# A nanobody against the helical face of ribosomal protein uL18

A lysine stands in the middle of this site, its long, positively charged side chain projecting from a helical surface lined with leucines, small polar residues and acids. It belongs to the target, large ribosomal subunit protein uL18 from Silvanigrellales. Nothing here was assayed: the structures and all effects on binding were predicted by a model.

Target sequence: MYRLINRKRIRQLRKMRFWRRRSSDLTKPRLCIFKSNRHIQAQVIDDVKGIVVACASSIEADMKSTGLRGKTMALKVGSLVAERAKNAGVSSVVFDRNGFTYHGRVQVLADSAREAGLQF

Starting nanobody: QVQLQESGGGLVQAGGSLRLSCAASGSGDRISTAGWYRQAPGKQREFVAISHGRITEYAGSVKGRFTISRDNAKNTVYLQMNSLEPEDTAVYYCNVTIRTRFYWGQGTQVTVSA

Co-folded model of the target and the binder:
Amino acid sequence: MYRLINRKRIRQLRKMRFWRRRSSDLTKPRLCIFKSNRHIQAQVIDDVKGIVVACASSIEADMKSTGLRGKTMALKVGSLVAERAKNAGVSSVVFDRNGFTYHGRVQVLADSAREAGLQF
Amino acid sequence: QVQLQESGGGLVQAGGSLRLSCAASGSGDRISTAGWYRQAPGKQREFVAISHGRITEYAGSVKGRFTISRDNAKNTVYLQMNSLEPEDTAVYYCNVTIRTRFYWGQGTQVTVSA
């Protein structure tokens, strides 16, 4: 029987490293990713005020109505969260991968947010 | 109020071409994300193409034959459909995002005869 690698522990270590680096500069909100096998969400978070400034998720009714999946859904989520952030007066963020690796849906979401004009 | 005007559909023989248009009016804001979807009778709506800035993606069944493009000055999205096949017969819908709101077109019929 093979020993399974604890993915939660590895992701927790990546999250701790991000927070270690960030603790010295909270002036920019962070664009934070949440994902599972079927869904993806992005939030723009102001850590000074402790609030979520903008959010977009694949489970929103308008998003589900598109029938998009995978990378094309990540594209739409990235575009929408960037537009919502700009509406709330945020144009520049720090990207927080939330311990996920930078590839696939995470990368597409980030590229899409940049195309919509969010700086990071 | 945002309104979408779709046009360019019709009847064409296999191997032919059509160009669909979807023009947005009633808002001073530009289209951010634009896409084309299609639904054949008795089937679920399926993704065809999406455009966001310099990023484009296509459904595998249309890649190489269809091209999404847009004219930001006219706030209009296009779908150039080449090498059409009978399997492309469907009602085609545009979907656009302006600011943070989604809008669907009314649909335009494309019929490809053998």

Numbering runs sequentially along each chain, without an antibody scheme. In the starting complex, the lysine, Lys76, was hydrogen-bonded to the binder's Asn95 and Thr97. The binder's CDR2 loop lay against target Leu75 and the helix bearing Asp111, Ser112 and Glu115, while CDR3 stretched from target Asp62 to Arg84. Each variant carried one substitution and was compared with the reference, the best design up to that point.

## CDR1 and CDR2 along the target helices

Arginine in place of the binder's Ser32 was strongly disfavored by the calculation. The serine had only grazed target Ser79 and Glu83, and with arginine the model could no longer place the binder confidently. Although a nearby glutamate might seem to invite a positive charge, there may have been too little room for so long a side chain.

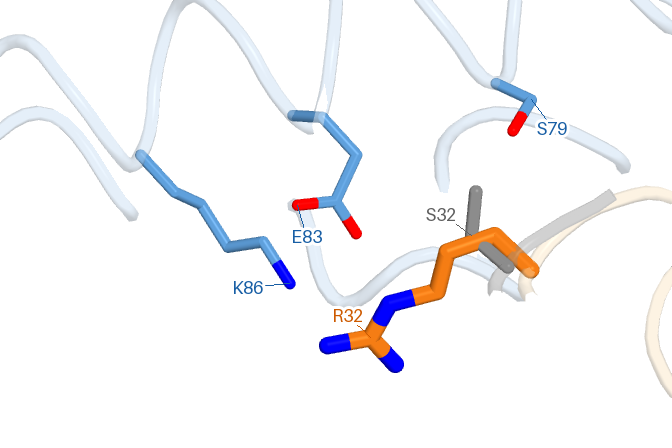
Arginine in place of Ser32 near target Ser79, Glu83 and Lys86, with the old side chain gray, the new one orange and target residues blue. Dashes in these pictures mark polar contacts in a single prediction; a bond that most other predictions lack is treated as absent in the text.

Leucine in place of Ile55, in CDR2, was expected to give a stronger binder. Isoleucine had rested against target Leu75, Asp111 and Glu115. Leucine exchanged Leu75 for Ser112, and the binder's Ile50 gained contact with target Thr72. The two isomers differ in where they branch, so moving the branch outward probably improved the fit to the helix. This variant became the reference.

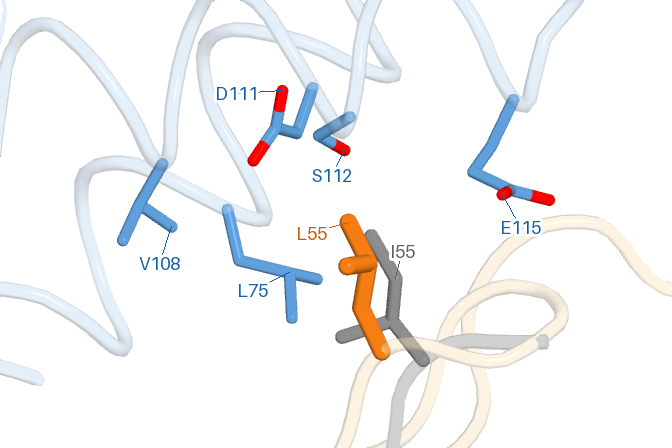
Leucine in place of Ile55, with target Leu75, Asp111, Ser112 and Glu115.

With valine in place of Ile50, the nanobody was expected to be a much weaker binder. Isoleucine had spanned target Thr72, Leu75 and Lys76, whereas valine, a carbon shorter, held only Leu75. Nearby hydrogen bonds shifted, and the one from binder His52 to the side chain of target Ser112 disappeared. The missing methyl group seems to have helped seat the whole loop.

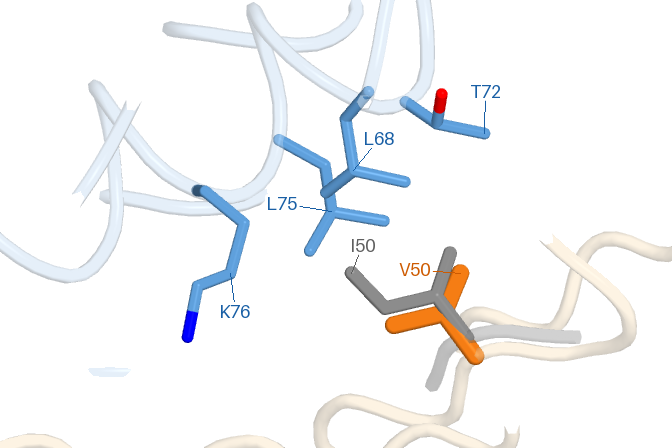
Valine in place of Ile50, with target Thr72, Leu75 and Lys76.

The calculation heavily disfavored asparagine in place of Leu55. The close packing against target Asp111, Ser112 and Glu115 dwindled to glancing contact, and binder Arg54 stopped packing against Glu115. Asparagine resembles leucine in outline but is polar. Despite their polar ends, these target residues apparently offered a surface better matched by hydrocarbon.

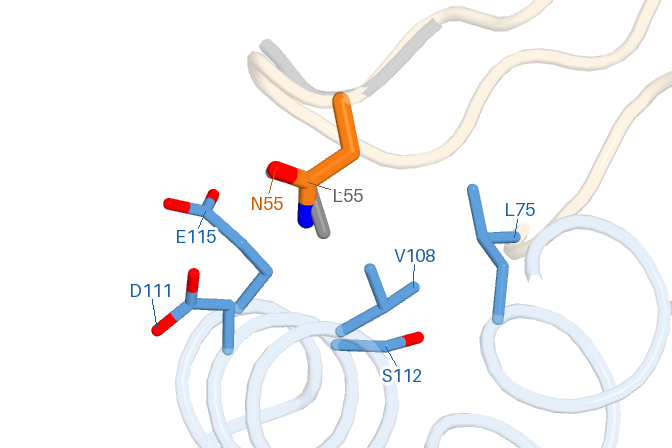
Asparagine in place of Leu55, with target Asp111, Ser112 and Glu115.

## CDR3 near Asp62 and the CDR2 turn near Glu115

Valine in place of the binder's Phe102 was disfavored by a wide margin. The aromatic ring had lain among target Asp62, Met63, Thr66, Lys76 and Leu80, but the valine variant yielded no reliable binding arrangement. A short side chain branched next to the backbone was presumably a poor shape for this space.

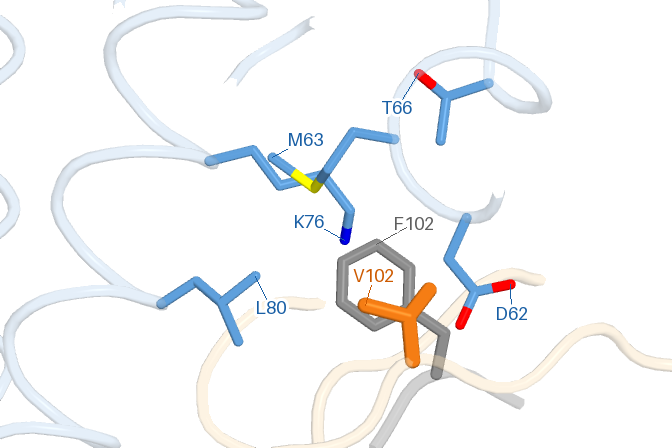
Valine in place of Phe102, with target Asp62, Met63, Thr66, Lys76 and Leu80.

Methionine in place of Phe102 was favored by the calculation. Of the ring's target partners it retained only Asp62 and Thr66, and hydrogen bonds from binder Ser32 to target Ser79 and from binder Asn95 to target Lys76 were lost. The contacts therefore did not explain the gain, though a flexible, unbranched chain may have settled more easily than a rigid ring. Met102 joined Leu55 in the reference.

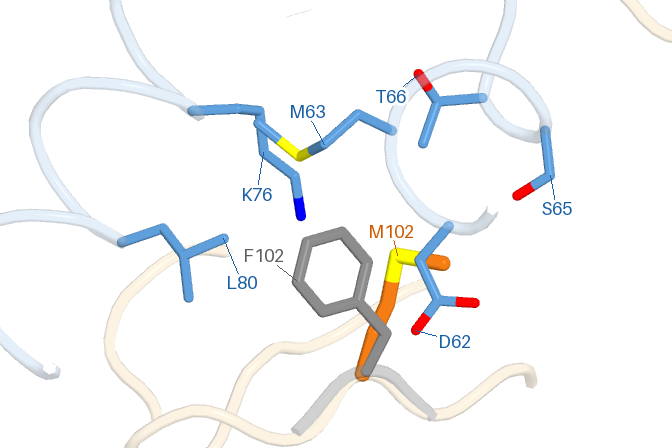
Methionine in place of Phe102, with target Asp62, Met63, Thr66, Lys76 and Leu80.

A much weaker binder was expected from phenylalanine in place of Arg54, in CDR2. Arginine had formed a salt bridge with target Glu115. The ring lay against the same glutamate but could not pair with its charge, which was the likeliest cost. Farther away, binder Thr100 lost contact with target Leu80.

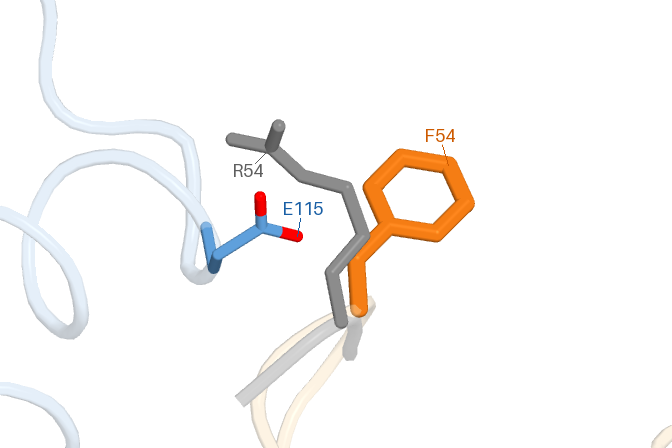
Phenylalanine in place of Arg54, beside target Glu115.

Serine in place of Met102 was disfavored. It gave up the packing on target Asp62 and Thr66 and hydrogen-bonded to target Lys76 instead. Other hydrogen bonds appeared, including one from binder His52 to target Ser79, while binder Ile50 and Thr100 each lost some packing. The new polar contacts apparently did not repay the loss of nonpolar ones.

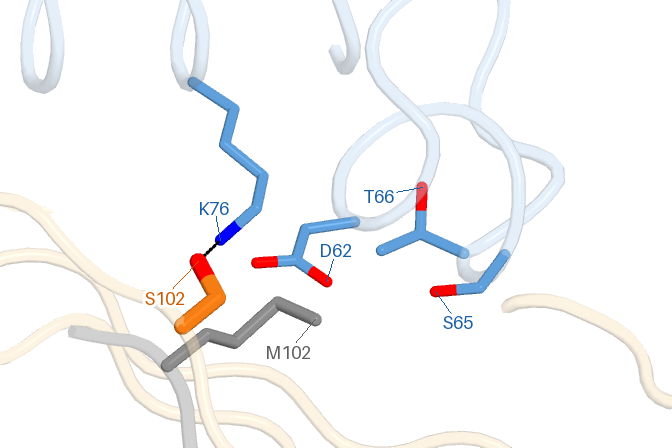
Serine in place of Met102, with target Asp62, Thr66 and Lys76.

## The Leu75 patch and the flanks of the site

Leucine in place of the binder's Ile50 was expected to make a weaker binder. It kept target Leu75 and Lys76 but let go of Thr72, and a regained hydrogen bond from binder Ser32 to target Ser79 did not make up the difference. Valine had also missed Thr72, suggesting that this patch needed both the length and the branching of isoleucine.

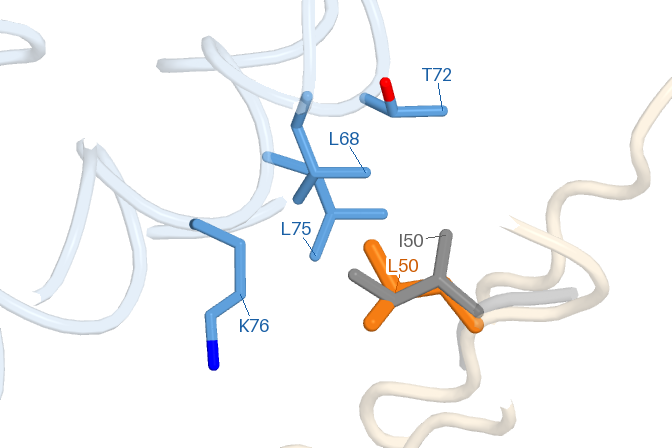
Leucine in place of Ile50, with target Thr72, Leu75 and Lys76.

Glutamine in place of Arg99, in CDR3, left the predicted binding essentially unchanged. Arginine had brushed target Glu83 and Asn87, and glutamine brushed only Glu83. With no salt bridge to lose, the charge seemed to matter little. The reference kept its arginine.

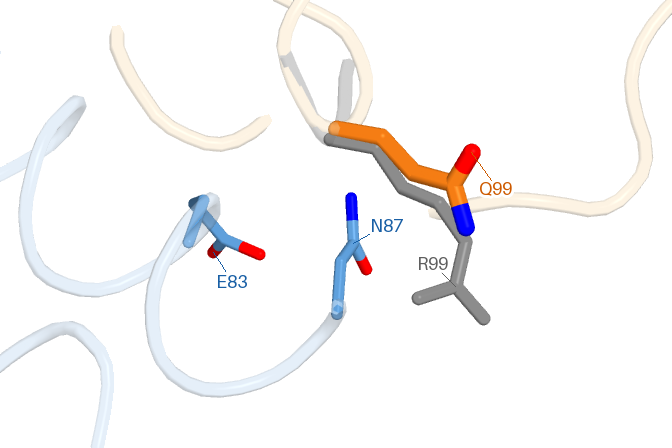
Glutamine in place of Arg99, with target Glu83 and Asn87.

The calculation disfavored alanine in place of the binder's Met102. The methyl group still met target Asp62 but fell short of Thr66. Hydrogen bonds formed from binder His52 to target Ser79 and from binder Arg99 to target Asn87, yet did not compensate. As with serine, the side chain probably lacked reach.

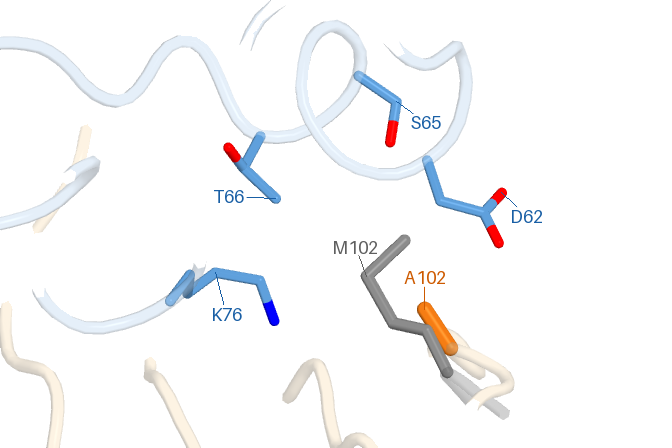
Alanine in place of Met102, with target Asp62 and Thr66.

Lysine in place of Gly53, in CDR2, was expected to produce a far weaker binder. Glycine had made only faint contact with target Glu115. Lysine packed against it without forming a salt bridge, and binder Thr33 lost its packing on target Lys76. Glycine permits backbone angles that other residues resist, so the substitution may have strained the turn.

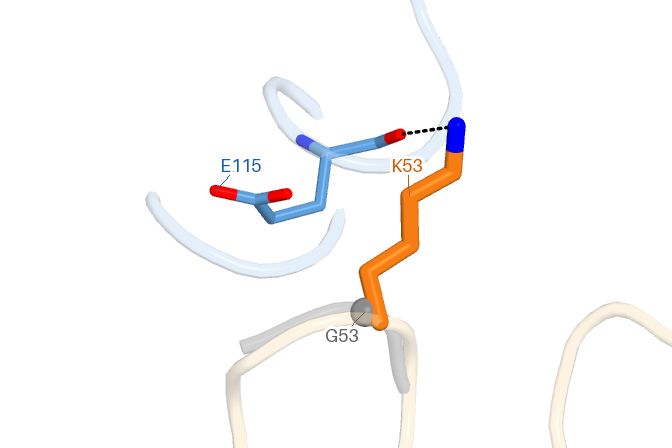
Lysine in place of Gly53, beside target Glu115.

Tyrosine in place of the binder's Arg99 was strongly disfavored. Where arginine had hardly engaged the target, tyrosine packed on Asn87 and hydrogen-bonded to it. However, binder Thr33 and Ile50 lost their packing on target Lys76, even as Met102 gained some, and binder Thr100 left target Leu80. Accommodating a ring at the edge may have unsettled the center.

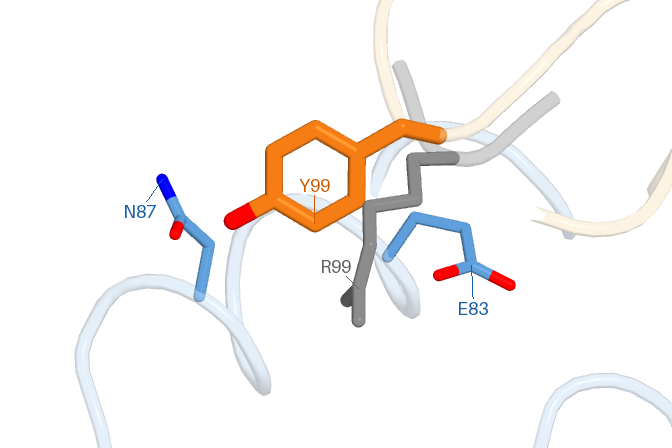
Tyrosine in place of Arg99, with target Glu83 and Asn87.

For tyrosine in place of Ser32, in CDR1, the expectation was a much weaker binder. Serine's light touch on target Ser79 and Glu83 gave way to a complex that could not be modelled with confidence. Arginine had done the same despite its different chemistry, which pointed to bulk as the shared problem.

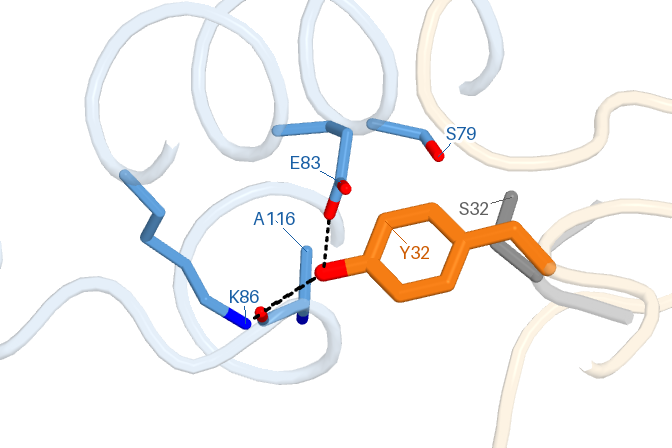
Tyrosine in place of Ser32, with target Ser79, Glu83 and Lys86.

## The helices bearing Glu115 and Glu83

Valine in place of the binder's Leu55 was sharply disfavored by the calculation. It packed on target Leu75 and Asp111 but lost Ser112 and Glu115, although binder Asn95 recovered its hydrogen bond to target Lys76. Like the original isoleucine, valine branches near the backbone and missed Ser112. Being shorter, it presumably covered the helix even less well.

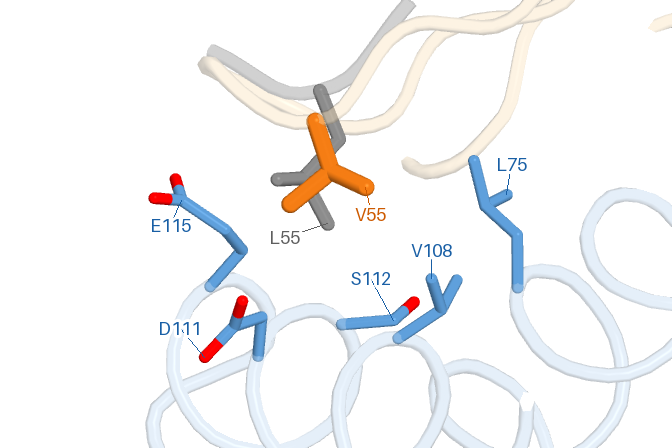
Valine in place of Leu55, with target Leu75, Asp111, Ser112 and Glu115.

With tryptophan in place of Arg54, a far weaker binder was expected. The indole packed against target Glu115 and hydrogen-bonded to it, but the salt bridge was gone. Binder His52 also lost a hydrogen bond to target Ser112, and binder Thr100 its contact with target Leu80. Taken with the phenylalanine variant, this suggested that a neutral ring could not stand in for the charge, even when it offered a donor.

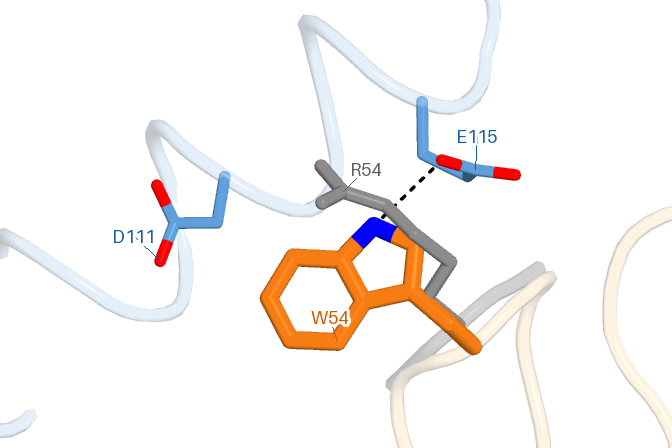
Tryptophan in place of Arg54, with target Asp111 and Glu115.

The calculation strongly disfavored serine in place of Thr100, in CDR3. Threonine had nestled against target Leu80, Glu83 and Arg84, whereas the serine variant made just a backbone hydrogen bond to Glu83 there. Binder Ile50 also slipped off target Thr72. Both side chains carry a hydroxyl, so threonine's methyl group probably supplied the important packing.

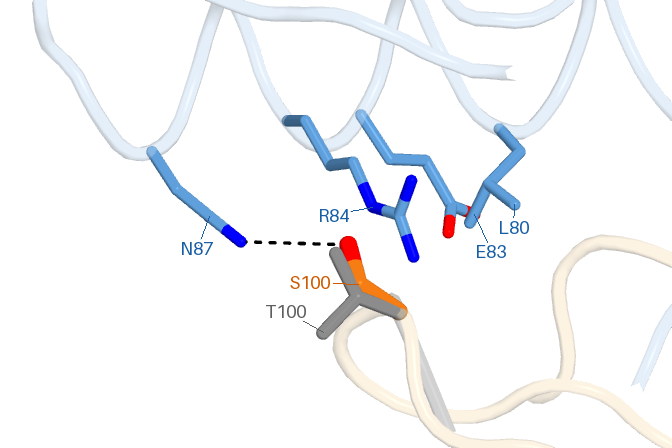
Serine in place of Thr100, with target Leu80, Glu83 and Arg84.

## What the target asks of a binder

The best design overall carried leucine in place of Ile55 and methionine in place of Phe102. It was expected to be a much stronger binder than the starting nanobody, and its interface was predicted with confidence.

Final nanobody: QVQLQESGGGLVQAGGSLRLSCAASGSGDRISTAGWYRQAPGKQREFVAISHGRLTEYAGSVKGRFTISRDNAKNTVYLQMNSLEPEDTAVYYCNVTIRTRMYWGQGTQVTVSA

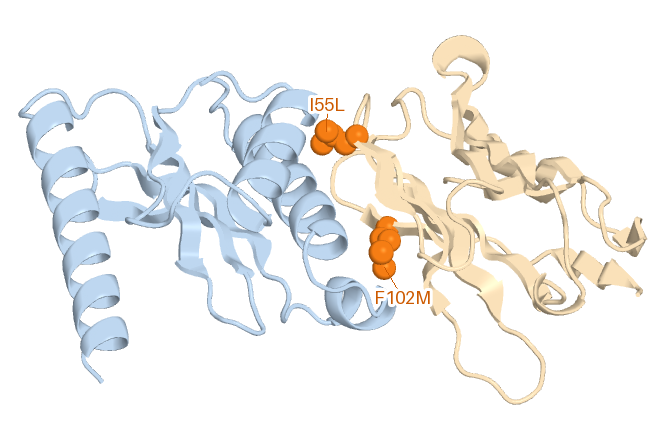
The final complex, with the target pale blue, the binder pale orange and the side chains that differ from the start shown as orange spheres.

The predictions favored closely fitted, medium-sized side chains at the main packing positions. In the binder, these were isoleucine at 50 across target Thr72, Leu75 and Lys76; leucine at 55 along target Asp111, Ser112 and Glu115; threonine at 100 against target Leu80, Glu83 and Arg84; and methionine at 102 reaching target Asp62 and Thr66. They also favored a positive charge at binder position 54, where arginine paired with target Glu115.

Other binder residues supported the modelled interface but were never varied. Thr33 and Thr97 hydrogen-bonded to target Lys76, and His52 to target Ser112, while framework Tyr37, Phe47 and Trp104 together covered target Thr66, Leu68 and Thr72.

The calculations argued against shortening any of the main packing side chains, putting a neutral ring at binder position 54, or adding bulk at Ser32 or Gly53. Position 99 accepted a flexible polar residue but not tyrosine. Extra hydrogen bonds were a poor guide on this surface, where the predictions favored keeping the packing and the salt bridge intact.